Target: DUF1543 domain-containing protein from unclassified Rickettsia, possibly one domain of it: MKFFENQNNNKPKLFIFYLGGKIEKCNIEIHDVIFVVGQTDIEIANKIKEKWIGSIKSLHIDSWFMIENVDGFEIEVNQDKIKSTSNNLFLLI
Starting nanobody, with each chain numbered sequentially from its first residue: DVQLQESGGGSVQAGGSLTLSCTASGLSPGVDIVGWYRQAPGKERELIATILSNGNPRYKDSVQGRFIITRDNTGDNTKSTVTLQMNRLKPEDTAVYYCNTLDVLRAESTWGQGTRVTVSS

The two are predicted to dock like this:
């Protein structure tokens, strides 16, 4: 794991990716922000491709961030996977 | 398949500059990420800079303001020359420097062979 790996190599981390591209038959470029939890570059790469809603051929990555701190608070990923329809609640305490 | 070749390593006195180059081919346009890593003797390999296909760079704090990563894409973005300009070098920058790519579509990573940088005081 190289590009998205941090100092703690065996702990999953929360990432945000800013993606761009096109949806079929849409002449306007779209952008999306996705949240990815992963430990390795390959795992994260597969999740990016899985979560992208546009055409794969048009996909490009405009930016990304690893979220470790928000407003002075440390953010950690619980290593136990949960069954959830509320994944967007990871960032709310 | 992605092919990488690093060049530009060598010896320099502290305060000097070096430019490293990584030529890459076989890239997936838009979704490749190129990074420079280094490994000092007895230390773990560390990522020091990355650059997205669109040219958006990121730096580790220890090199921010001293190192500049840039890229020039050709061949309909399947080829790239990625350059690491290293300024105000310190003995602590002595390491083997590696170029690496991540192809997000193929979920594949490729390493170069490394190029040695020695900074003497």
């Amino acid at each position: 794991m190289k590009f998205f790996e941090n100092q703690n190599n065996n702990k999953p981390k929360l990432f945000i990716f800013y993606l761009g591209g096109k949806i079929e038959k849409c002449n306007i470029e779209i952008h999306d922000v996705i949240f990815v939890v992963g430990q390795t570059d390959i795992e994260i790469a597969n999740k990016i491709k899985e979560k992208w809603i546009g055409s794969i051929k048009s996909l490009h990555i405009d930016s990304w961030f690893m979220i470790e701190n928000v407003d002075g608070f440390e953010i950690e990923v619980n290593q136990d996977k949960i069954k959830s329809t509320s994944n967007n609640l990871f960032l709310l305490i | 398949d992605v092919q990488l070749q690093e060049s530009g390593g060598g010896s320099v006195q502290a305060g000097g500059s070096l430019t490293l180059s990584c030529t890459a081919s076989g890239l997936s346009p838009g979704v490749d990420i190129v990074g420079w890593y280094r490994q000092a003797p007895g230390k773990e390999r560390e990522l020091i800079a990355t650059i997205l296909s669109n040219g958006n760079p990121r730096y580790k704090d220890s090199v921010q303001g001293r190192f500049i990563i840039t890229r020039d894409n050709t061949g309909d973005n399947t080829k790239s020359t990625v350059t690491l300009q290293m300024n105000r070098l310190k003995p602590e920058d002595t390491a083997v420097y590696y170029c690496n790519t991540l192809d997000v579509l193929r979920a594949e990573s490729t390493w170069g062979q490394g190029t040695r940088v020695t900074v003497s005081s």
Everything that follows, structures and outcomes alike, is computed: a model estimates how well each design binds, and nothing here has been measured.

## Valine 104 to tryptophan

Val104 sits in the binder's CDR3, against Ala45, Ile48 and Ile61 of the target. Can you tell me, please, whether binding gets worse or better when this residue changes to tryptophan?

Prediction: Worse, most likely. Trp104 still reaches Ile48 and Ile61 and adds Leu59 and His60, but the binder shifts. Asn54 gains a hydrogen bond to Asp62, while Gly30 loses its backbone hydrogen bond to Ile61 and Val31 its contact with Leu59. Probably the larger side chain costs more at its neighbours than it earns here. The reference keeps valine.

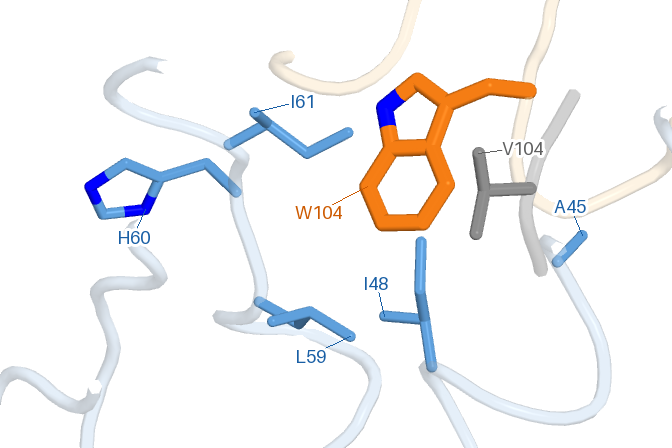
Valine 104 to tryptophan, with the old side chain gray, the new one orange and the target's Ala45, Ile48, Leu59, His60 and Ile61 blue. Here and below, any dashes link polar atoms that lie close in one sampled model; some don't hold up in repeat predictions, and the text doesn't count them.

## Glycine 35 to glutamate

Gly35, in CDR1, has no side chain and only grazes the target's Phe3. Would swapping the reference for the glutamate 35 mutant improve our hit?

Prediction: No, a large setback. The model can't place Glu35 with any confidence, so there are no new contacts to read. A likely reason is that a bulky, charged side chain is poorly suited to a spot beside a greasy phenylalanine. The reference is unchanged.

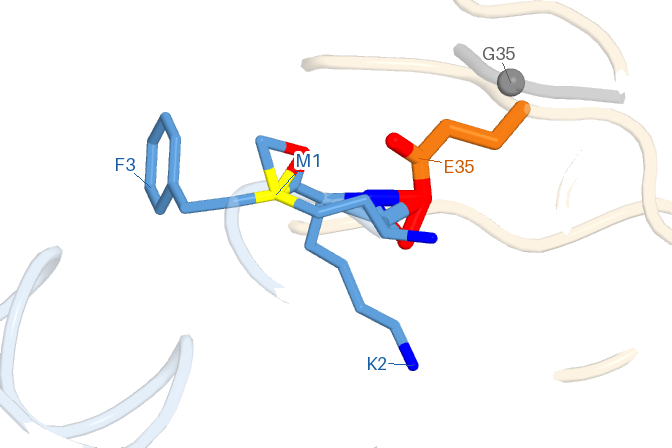
Glycine 35 to glutamate, shown with the target's Met1, Lys2 and Phe3.

## Valine 34 to isoleucine

Next door, Val34 of CDR1 also makes only slight contact with the target's Phe3. When you have a moment, I would like to know how the isoleucine 34 mutant compares with the reference in its affinity for the target.

Prediction: It matches the reference closely. Ile34 touches Phe3 as lightly as valine did. The change adds a little bulk and keeps the residue hydrophobic, which probably explains why so little happens. It is not carried forward.

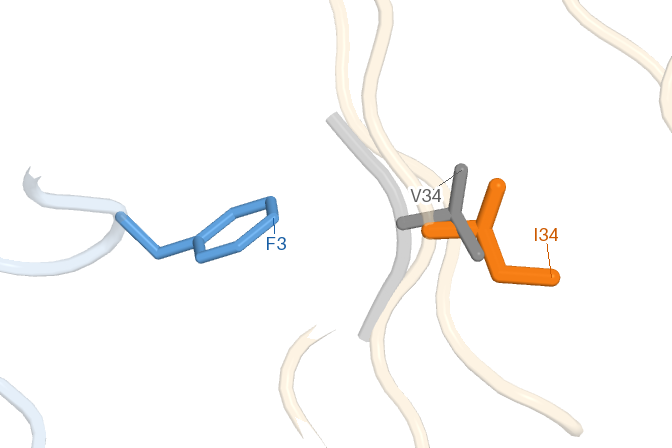
Valine 34 to isoleucine, shown with the target's Phe3.

## Glycine 30 to asparagine

Gly30, in CDR1, forms a backbone-to-backbone hydrogen bond with the target's Ile61. Before I put glycine 30 to asparagine on the order sheet, tell me: does it hurt binding?

Prediction: No, it's essentially neutral. The hydrogen bond to Ile61 disappears, and Asn30 rests against the target's His60 instead. The new contact may make up for the lost bond. The reference keeps glycine.

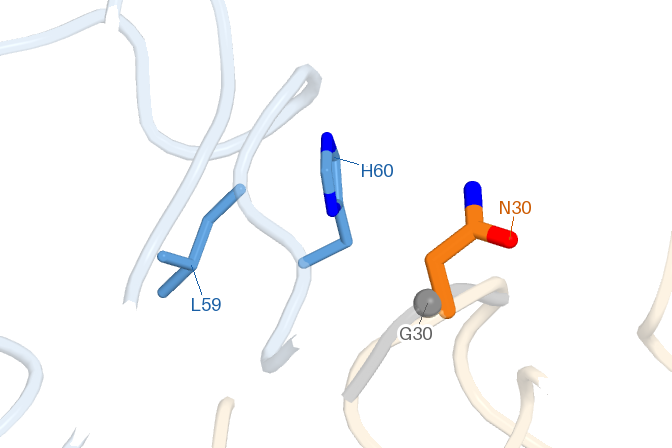
Glycine 30 to asparagine, shown with the target's Leu59 and His60.

## Valine 31 to threonine

Val31 of CDR1 lies against the target's Leu59. Imagine a version of this binder that differs from the reference only by valine 31 to threonine. How would its affinity compare?

Prediction: Roughly unchanged. Thr31 keeps the contact with Leu59. Threonine is close to valine in size, so the added polarity of its hydroxyl seems to be tolerated here. Valine stays in the reference.

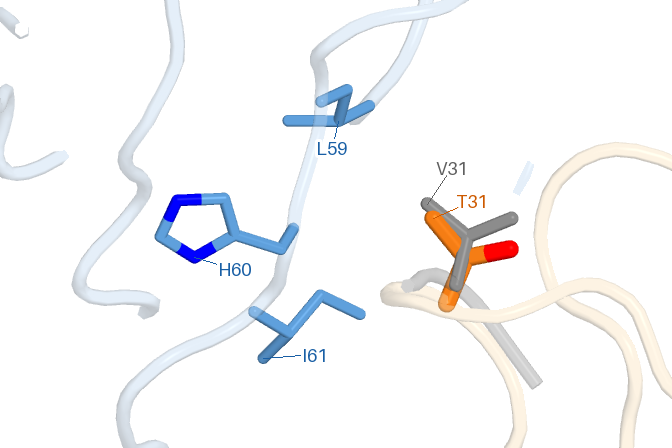
Valine 31 to threonine, shown with the target's Leu59, His60 and Ile61.

## Isoleucine 33 to arginine

Ile33, in CDR1, nestles against two of the target's aromatic residues, Phe3 and Phe4. Assess whether changing it to arginine damages binding.

Prediction: It does, and badly. No trustworthy placement emerges for Arg33. The likely problem is charge: arginine carries a positive one into a place where isoleucine had only hydrophobic company. The reference keeps isoleucine.

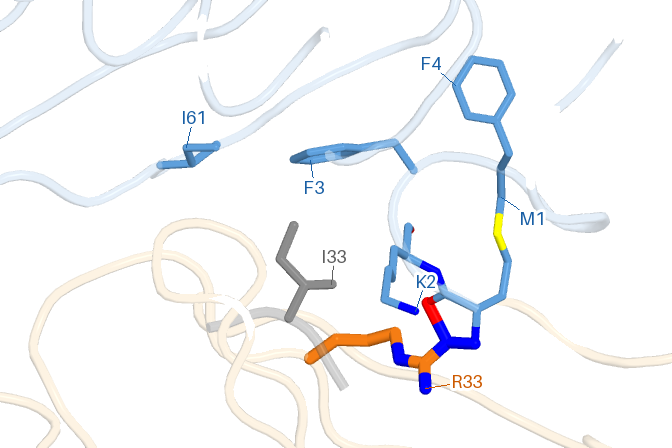
Isoleucine 33 to arginine, shown with the target's Met1, Lys2, Phe3, Phe4 and Ile61.

## Asparagine 56 to serine

Asn56, in CDR2, uses its side chain to hydrogen-bond to the backbone of the target's Asp62. Can you tell me, please, whether the serine 56 mutant binds worse or better?

Prediction: Most likely neither. Ser56, which is shorter, makes no lasting contact with the target. The lost hydrogen bond appears to be worth little in this setting, perhaps because Asn54 of the binder also bonds to the backbone of Asp62. Asparagine remains.

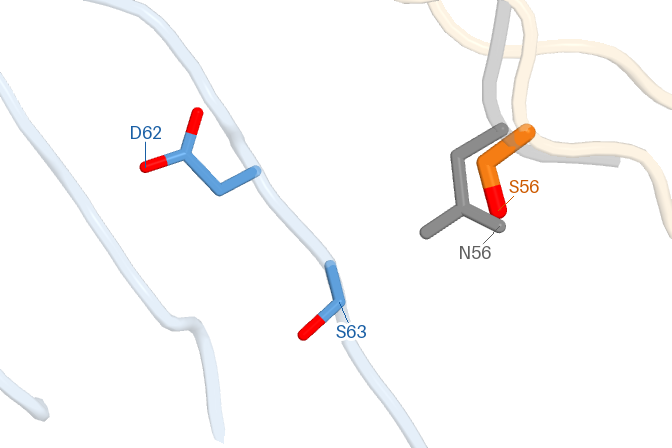
Asparagine 56 to serine, shown with the target's Asp62 and Ser63.

## Isoleucine 33 to valine

Back to Ile33 in CDR1 and its contacts with the target's Phe3 and Phe4. Would swapping the reference for the valine 33 mutant improve our hit?

Prediction: No, it's a lateral change. Val33 keeps Phe3 but no longer reaches Phe4, while the binder's Arg45 and Trp111 pick up contacts with the target's Met1. Valine is smaller but still hydrophobic, which is probably what this position needs. The reference keeps isoleucine.

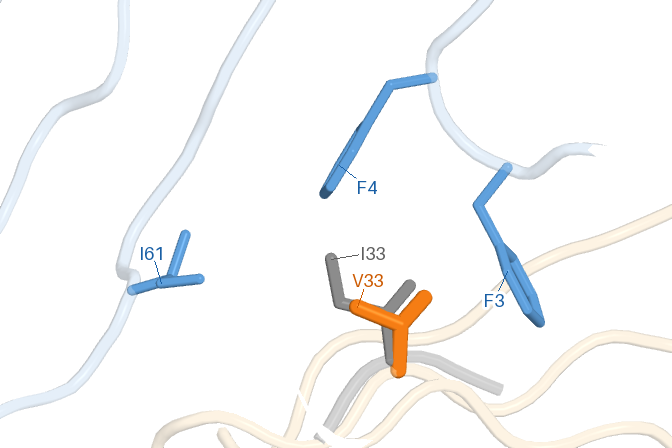
Isoleucine 33 to valine, shown with the target's Phe3, Phe4 and Ile61.

## Leucine 52 to phenylalanine

Leu52, in CDR2, touches Ile61, Ser63 and Trp64 of the target. When you have a moment, I would like to know how the phenylalanine 52 mutant compares with the reference in affinity.

Prediction: It falls short of the reference. Phe52 keeps all three contacts and adds Asp62, so the contacts don't explain the loss. Touching more of the target is evidently not enough by itself. Leucine stays.

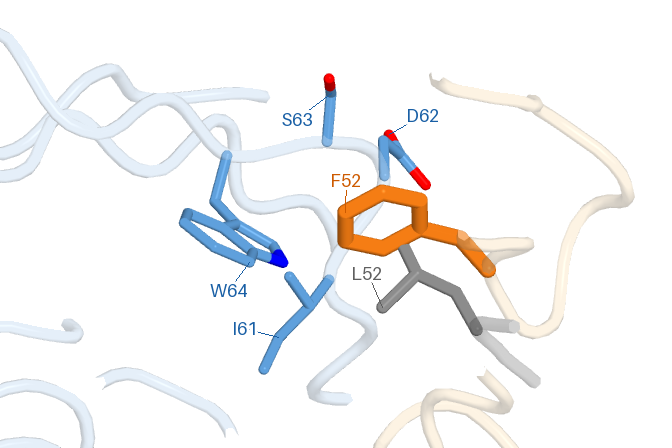
Leucine 52 to phenylalanine, shown with the target's Ile61, Asp62, Ser63 and Trp64.

## Leucine 52 to glutamine

The same Leu52, with the same three target neighbours, can also be made polar. Before I put leucine 52 to glutamine on the order sheet, tell me: does it hurt binding?

Prediction: Yes, binding suffers severely. The model finds no dependable position for Gln52. Glutamine probably gives up hydrophobic contact with Ile61 and Trp64 and brings a polar amide that is poorly matched to them. The reference is unchanged.

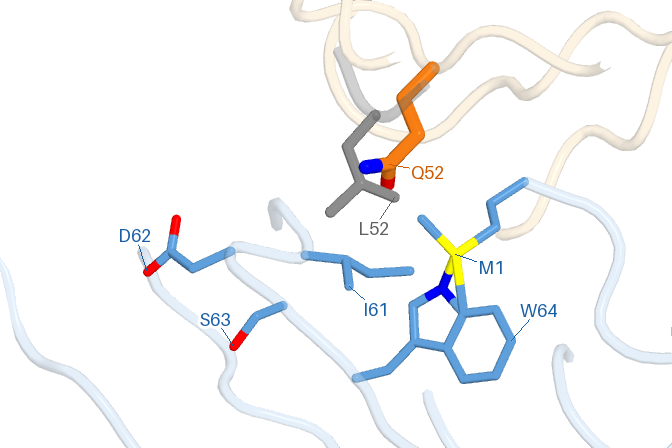
Leucine 52 to glutamine, shown with the target's Met1, Ile61, Asp62, Ser63 and Trp64.

## Glycine 30 to leucine, with arginine 58 to glycine

Gly30 of CDR1 has its backbone hydrogen bond to the target's Ile61. Arg58 of CDR2 lies against Trp64 and hydrogen-bonds to that residue's backbone. Imagine a version of this binder that differs from the reference only by these two changes. How would its affinity compare?

Prediction: Comparable. Leu30 rests on the target's His60, Gly58 touches nothing steadily, and the binder shifts. Ile33 gains Ile61 and Thr50 gains Trp64, while Val104 loses Ile61 and Leu105 loses Ile56. These gains and losses may cancel, but the pair can't show what either change does alone. Neither is kept.

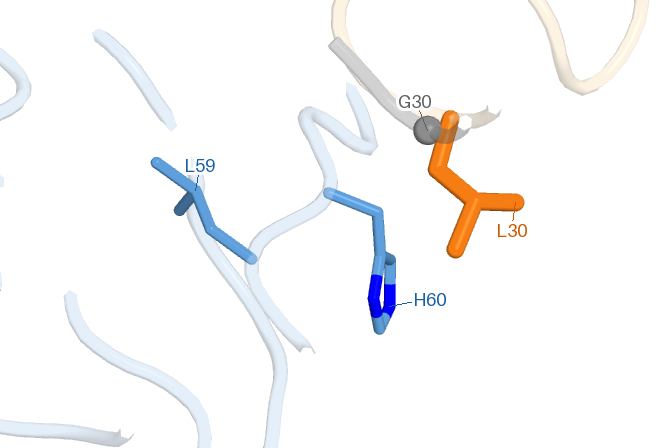
Glycine 30 to leucine, from the double mutant, shown with the target's Leu59 and His60.

## Leucine 102 to tryptophan

Leu102, in CDR3, sits against Phe3, Phe4 and Asp41 of the target. Assess whether changing it to tryptophan damages binding.

Prediction: It doesn't; binding improves greatly. Trp102 keeps those contacts, adds Ile44, Ala45 and Ile48, and hydrogen-bonds to the backbone of Asp41. Some neighbours lose out, including Leu105, whose backbone hydrogen bond to Lys49 goes. The likely gain is a broad aromatic surface against a hydrophobic patch. Trp102 joins the reference.

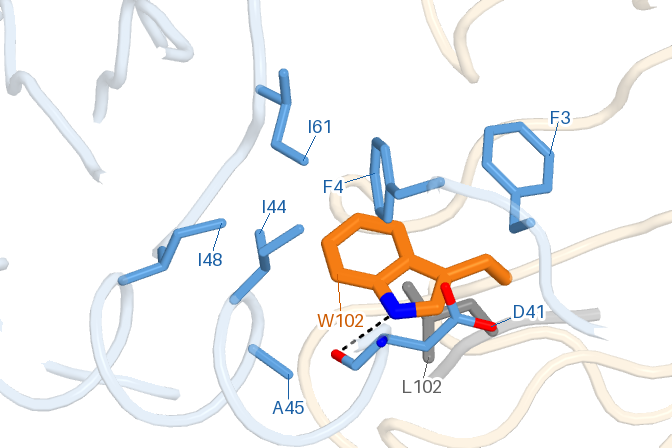
Leucine 102 to tryptophan, shown with the target's Phe3, Phe4, Asp41, Ile44, Ala45, Ile48 and Ile61.

## Glycine 30 to proline, with leucine 52 to asparagine

In the new reference, Gly30 of CDR1 still has its backbone hydrogen bond to the target's Ile61, and Leu52 of CDR2 touches Ile61, Asp62, Ser63 and Trp64. Can you tell me, please, whether making both changes leaves binding worse or better?

Prediction: Far worse, most likely. Neither Pro30 nor Asn52 can be placed reliably. Polar asparagine may suit the hydrophobic part of this site poorly, as glutamine seemed to, but the two changes came together and the blame can't be divided. Both are dropped.

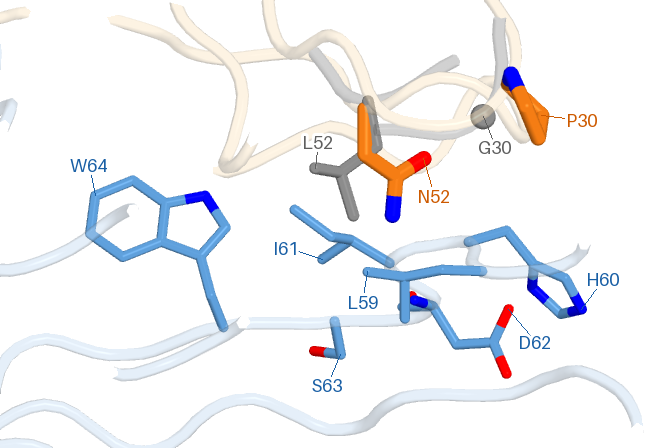
Glycine 30 to proline and leucine 52 to asparagine, laid onto the earlier design's pose, with the target's Leu59, His60, Ile61, Asp62, Ser63 and Trp64.

## Arginine 58 to tyrosine

Arg58, in CDR2, now lies against the target's Phe65. Would swapping the reference for the tyrosine 58 mutant improve our hit?

Prediction: No, it's a lateral change. Tyr58 holds no lasting contact with the target, though the binder's Ser109 gains one with Phe3. That gain may offset the loss, and the arginine's contact seems to matter little here. Arginine stays.

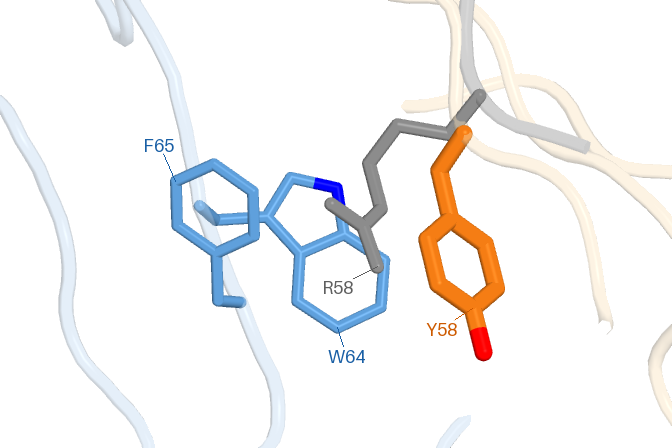
Arginine 58 to tyrosine, shown with the target's Trp64 and Phe65.

## Arginine 106 to leucine

Arg106, in CDR3, has no steady contact with the target. When you have a moment, I would like to know how the leucine 106 mutant compares with the reference in affinity.

Prediction: It outperforms the reference. Leu106 itself only brushes the target's Ile42, but the binder resettles: Val31 gains Ile61, and the side chains of Tyr37 and Asn100 hydrogen-bond to the backbone of Met1. Ile33 loses Phe3. Removing a charge that had no partner may help, though the direct contacts explain little. Leu106 joins Trp102 in the reference.

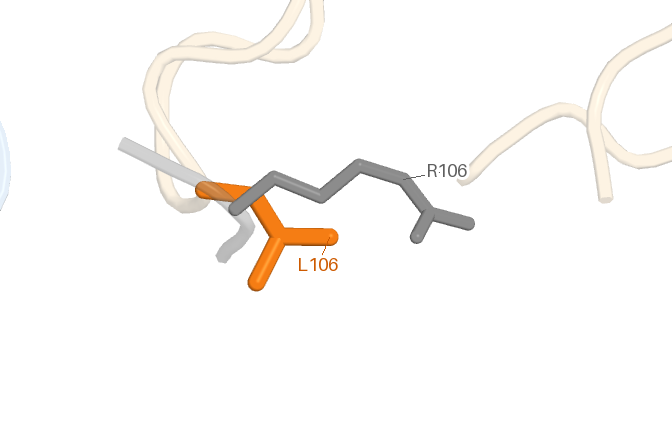
Arginine 106 to leucine, with no target residue close enough to be drawn.

## Valine 34 to isoleucine, with valine 104 to tryptophan

Two earlier changes return together, now alongside Trp102 and Leu106. In this reference, Val34 of CDR1 has no steady contact, and Val104 of CDR3 touches the target's Phe3 and Ile61. Before I put the pair on the order sheet, tell me: does it hurt binding?

Prediction: No, it actually helps. Ile34 still makes no steady contact. Trp104 now spans Phe3, Phe15, Phe17, Ile44, Ile48, Ile61 and Trp64, and Ser109 gains a hydrogen bond to the backbone of Met1. That wide hydrophobic contact is a plausible source of the gain, but the changes weren't separated in this setting. Both are carried forward.

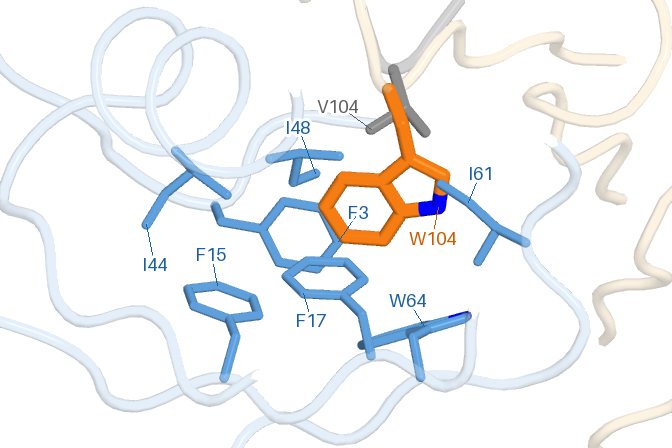
Valine 104 to tryptophan, from the double mutant, shown with the target's Phe3, Phe15, Phe17, Ile44, Ile48, Ile61 and Trp64.

## Leucine 106 to phenylalanine, with alanine 107 to lysine

Both residues are in CDR3. Leu106 just reaches the target's Ile42, and Ala107 sits against Asp41 and Ile42. Imagine a version of this binder that differs from the reference only by these two changes. How would its affinity compare?

Prediction: Much lower than the reference. Neither Phe106 nor Lys107 keeps a steady contact, and elsewhere Val31 loses Ile61, Ile33 loses Trp64 and Arg58 loses Phe65. The larger side chains may fit poorly at this edge, but which one does the harm is unknown. Leu106 and Ala107 stay.

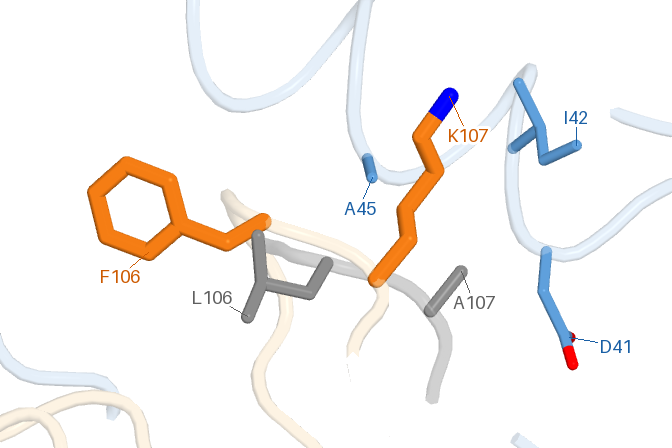
Leucine 106 to phenylalanine and alanine 107 to lysine, shown with the target's Asp41, Ile42 and Ala45.

## Proline 29 to threonine

Pro29, in CDR1, makes only fleeting contact with the target's Leu59. Assess whether changing it to threonine damages binding.

Prediction: It doesn't; binding is stable. Thr29 is just as marginal, skimming Lys57 and Leu59. A residue with so little contact probably has little to lose. Proline stays.

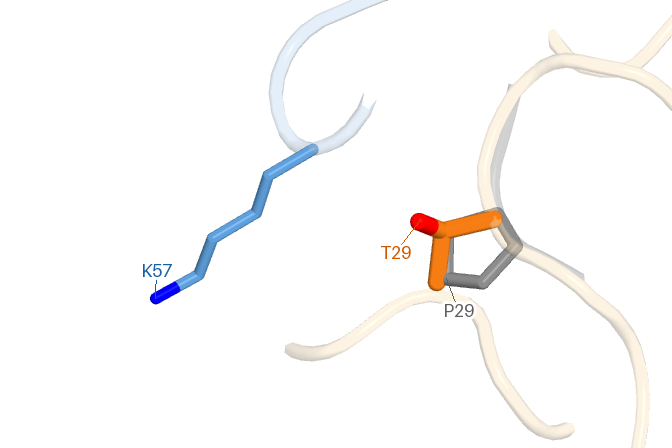
Proline 29 to threonine, shown with the target's Lys57.

## Serine 109 to tyrosine

Ser109, in CDR3, hydrogen-bonds through its side chain to the backbone of the target's Met1. Can you tell me, please, whether the tyrosine 109 mutant binds worse or better?

Prediction: Far worse, most likely. Tyr109 lies against Met1 and Phe3, but Ser109's hydrogen bond is gone and the binder moves. Gly30 loses its backbone bond to Ile61, and Val31 loses Leu59 and Ile61. The bulky ring probably disturbs more than its own contacts repay. Serine stays.

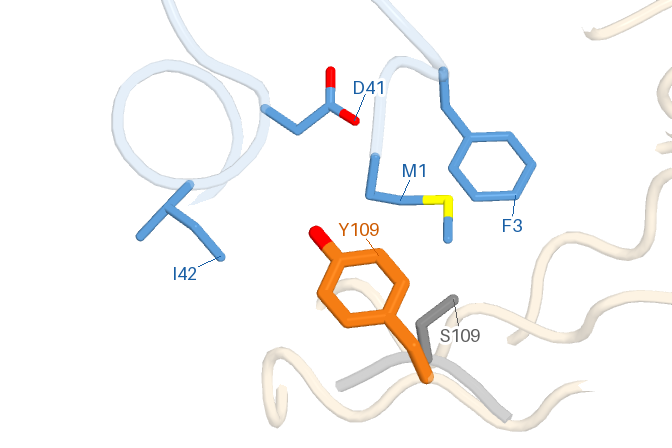
Serine 109 to tyrosine, with the old binder laid onto the new pose and the target's Met1, Phe3, Asp41 and Ile42 shown.

## Where the reference ends up

The best design overall carries Ile34, Trp102, Trp104 and Leu106, and is predicted to bind far better than the starting nanobody.

Final design: DVQLQESGGGSVQAGGSLTLSCTASGLSPGVDIIGWYRQAPGKERELIATILSNGNPRYKDSVQGRFIITRDNTGDNTKSTVTLQMNRLKPEDTAVYYCNTWDWLLAESTWGQGTRVTVSS

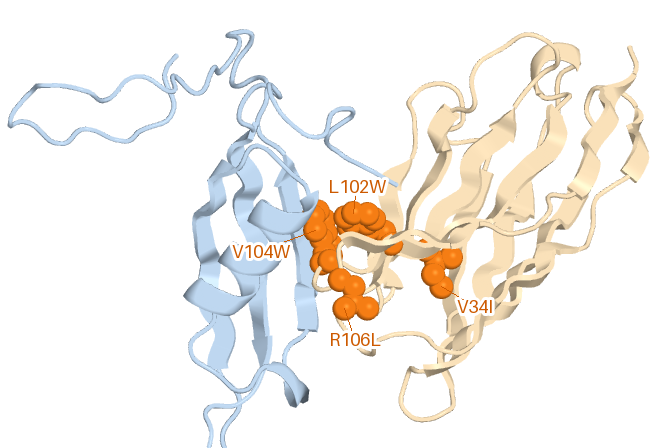
The whole final complex, with the target pale blue, the binder pale orange and the side chains that differ from the start as orange spheres.

## What does this target want from a binder?

The predictions favor a CDR3 that offers broad aromatic surface to the target's hydrophobic patch. Trp102 has the clearest support, since it was tried alone. Trp104 depends on its setting: it is unfavorable in the starting design, but part of a gain once Trp102 and Leu106 are present and Ile34 arrives with it. Leucine is favored over arginine at 106, while the small residues at 107 and 109 look worth keeping, with the caution that 107 was tested only alongside a change at 106.

In CDR1 and CDR2, the predictions favor an uncharged, hydrophobic residue at 33, where valine does as well as isoleucine and arginine fails. They favor leucine at 52, where phenylalanine is worse and glutamine much worse. Glycine suits 35 better than glutamate.

Other positions are more forgiving. Changes at 29, 31 and 56 make little predicted difference, nor does asparagine at 30 or tyrosine at 58. What the predictions warn against is charge or polarity where the binder meets hydrophobic residues, and bulk that shifts the whole binder, even when the new side chain finds contacts of its own.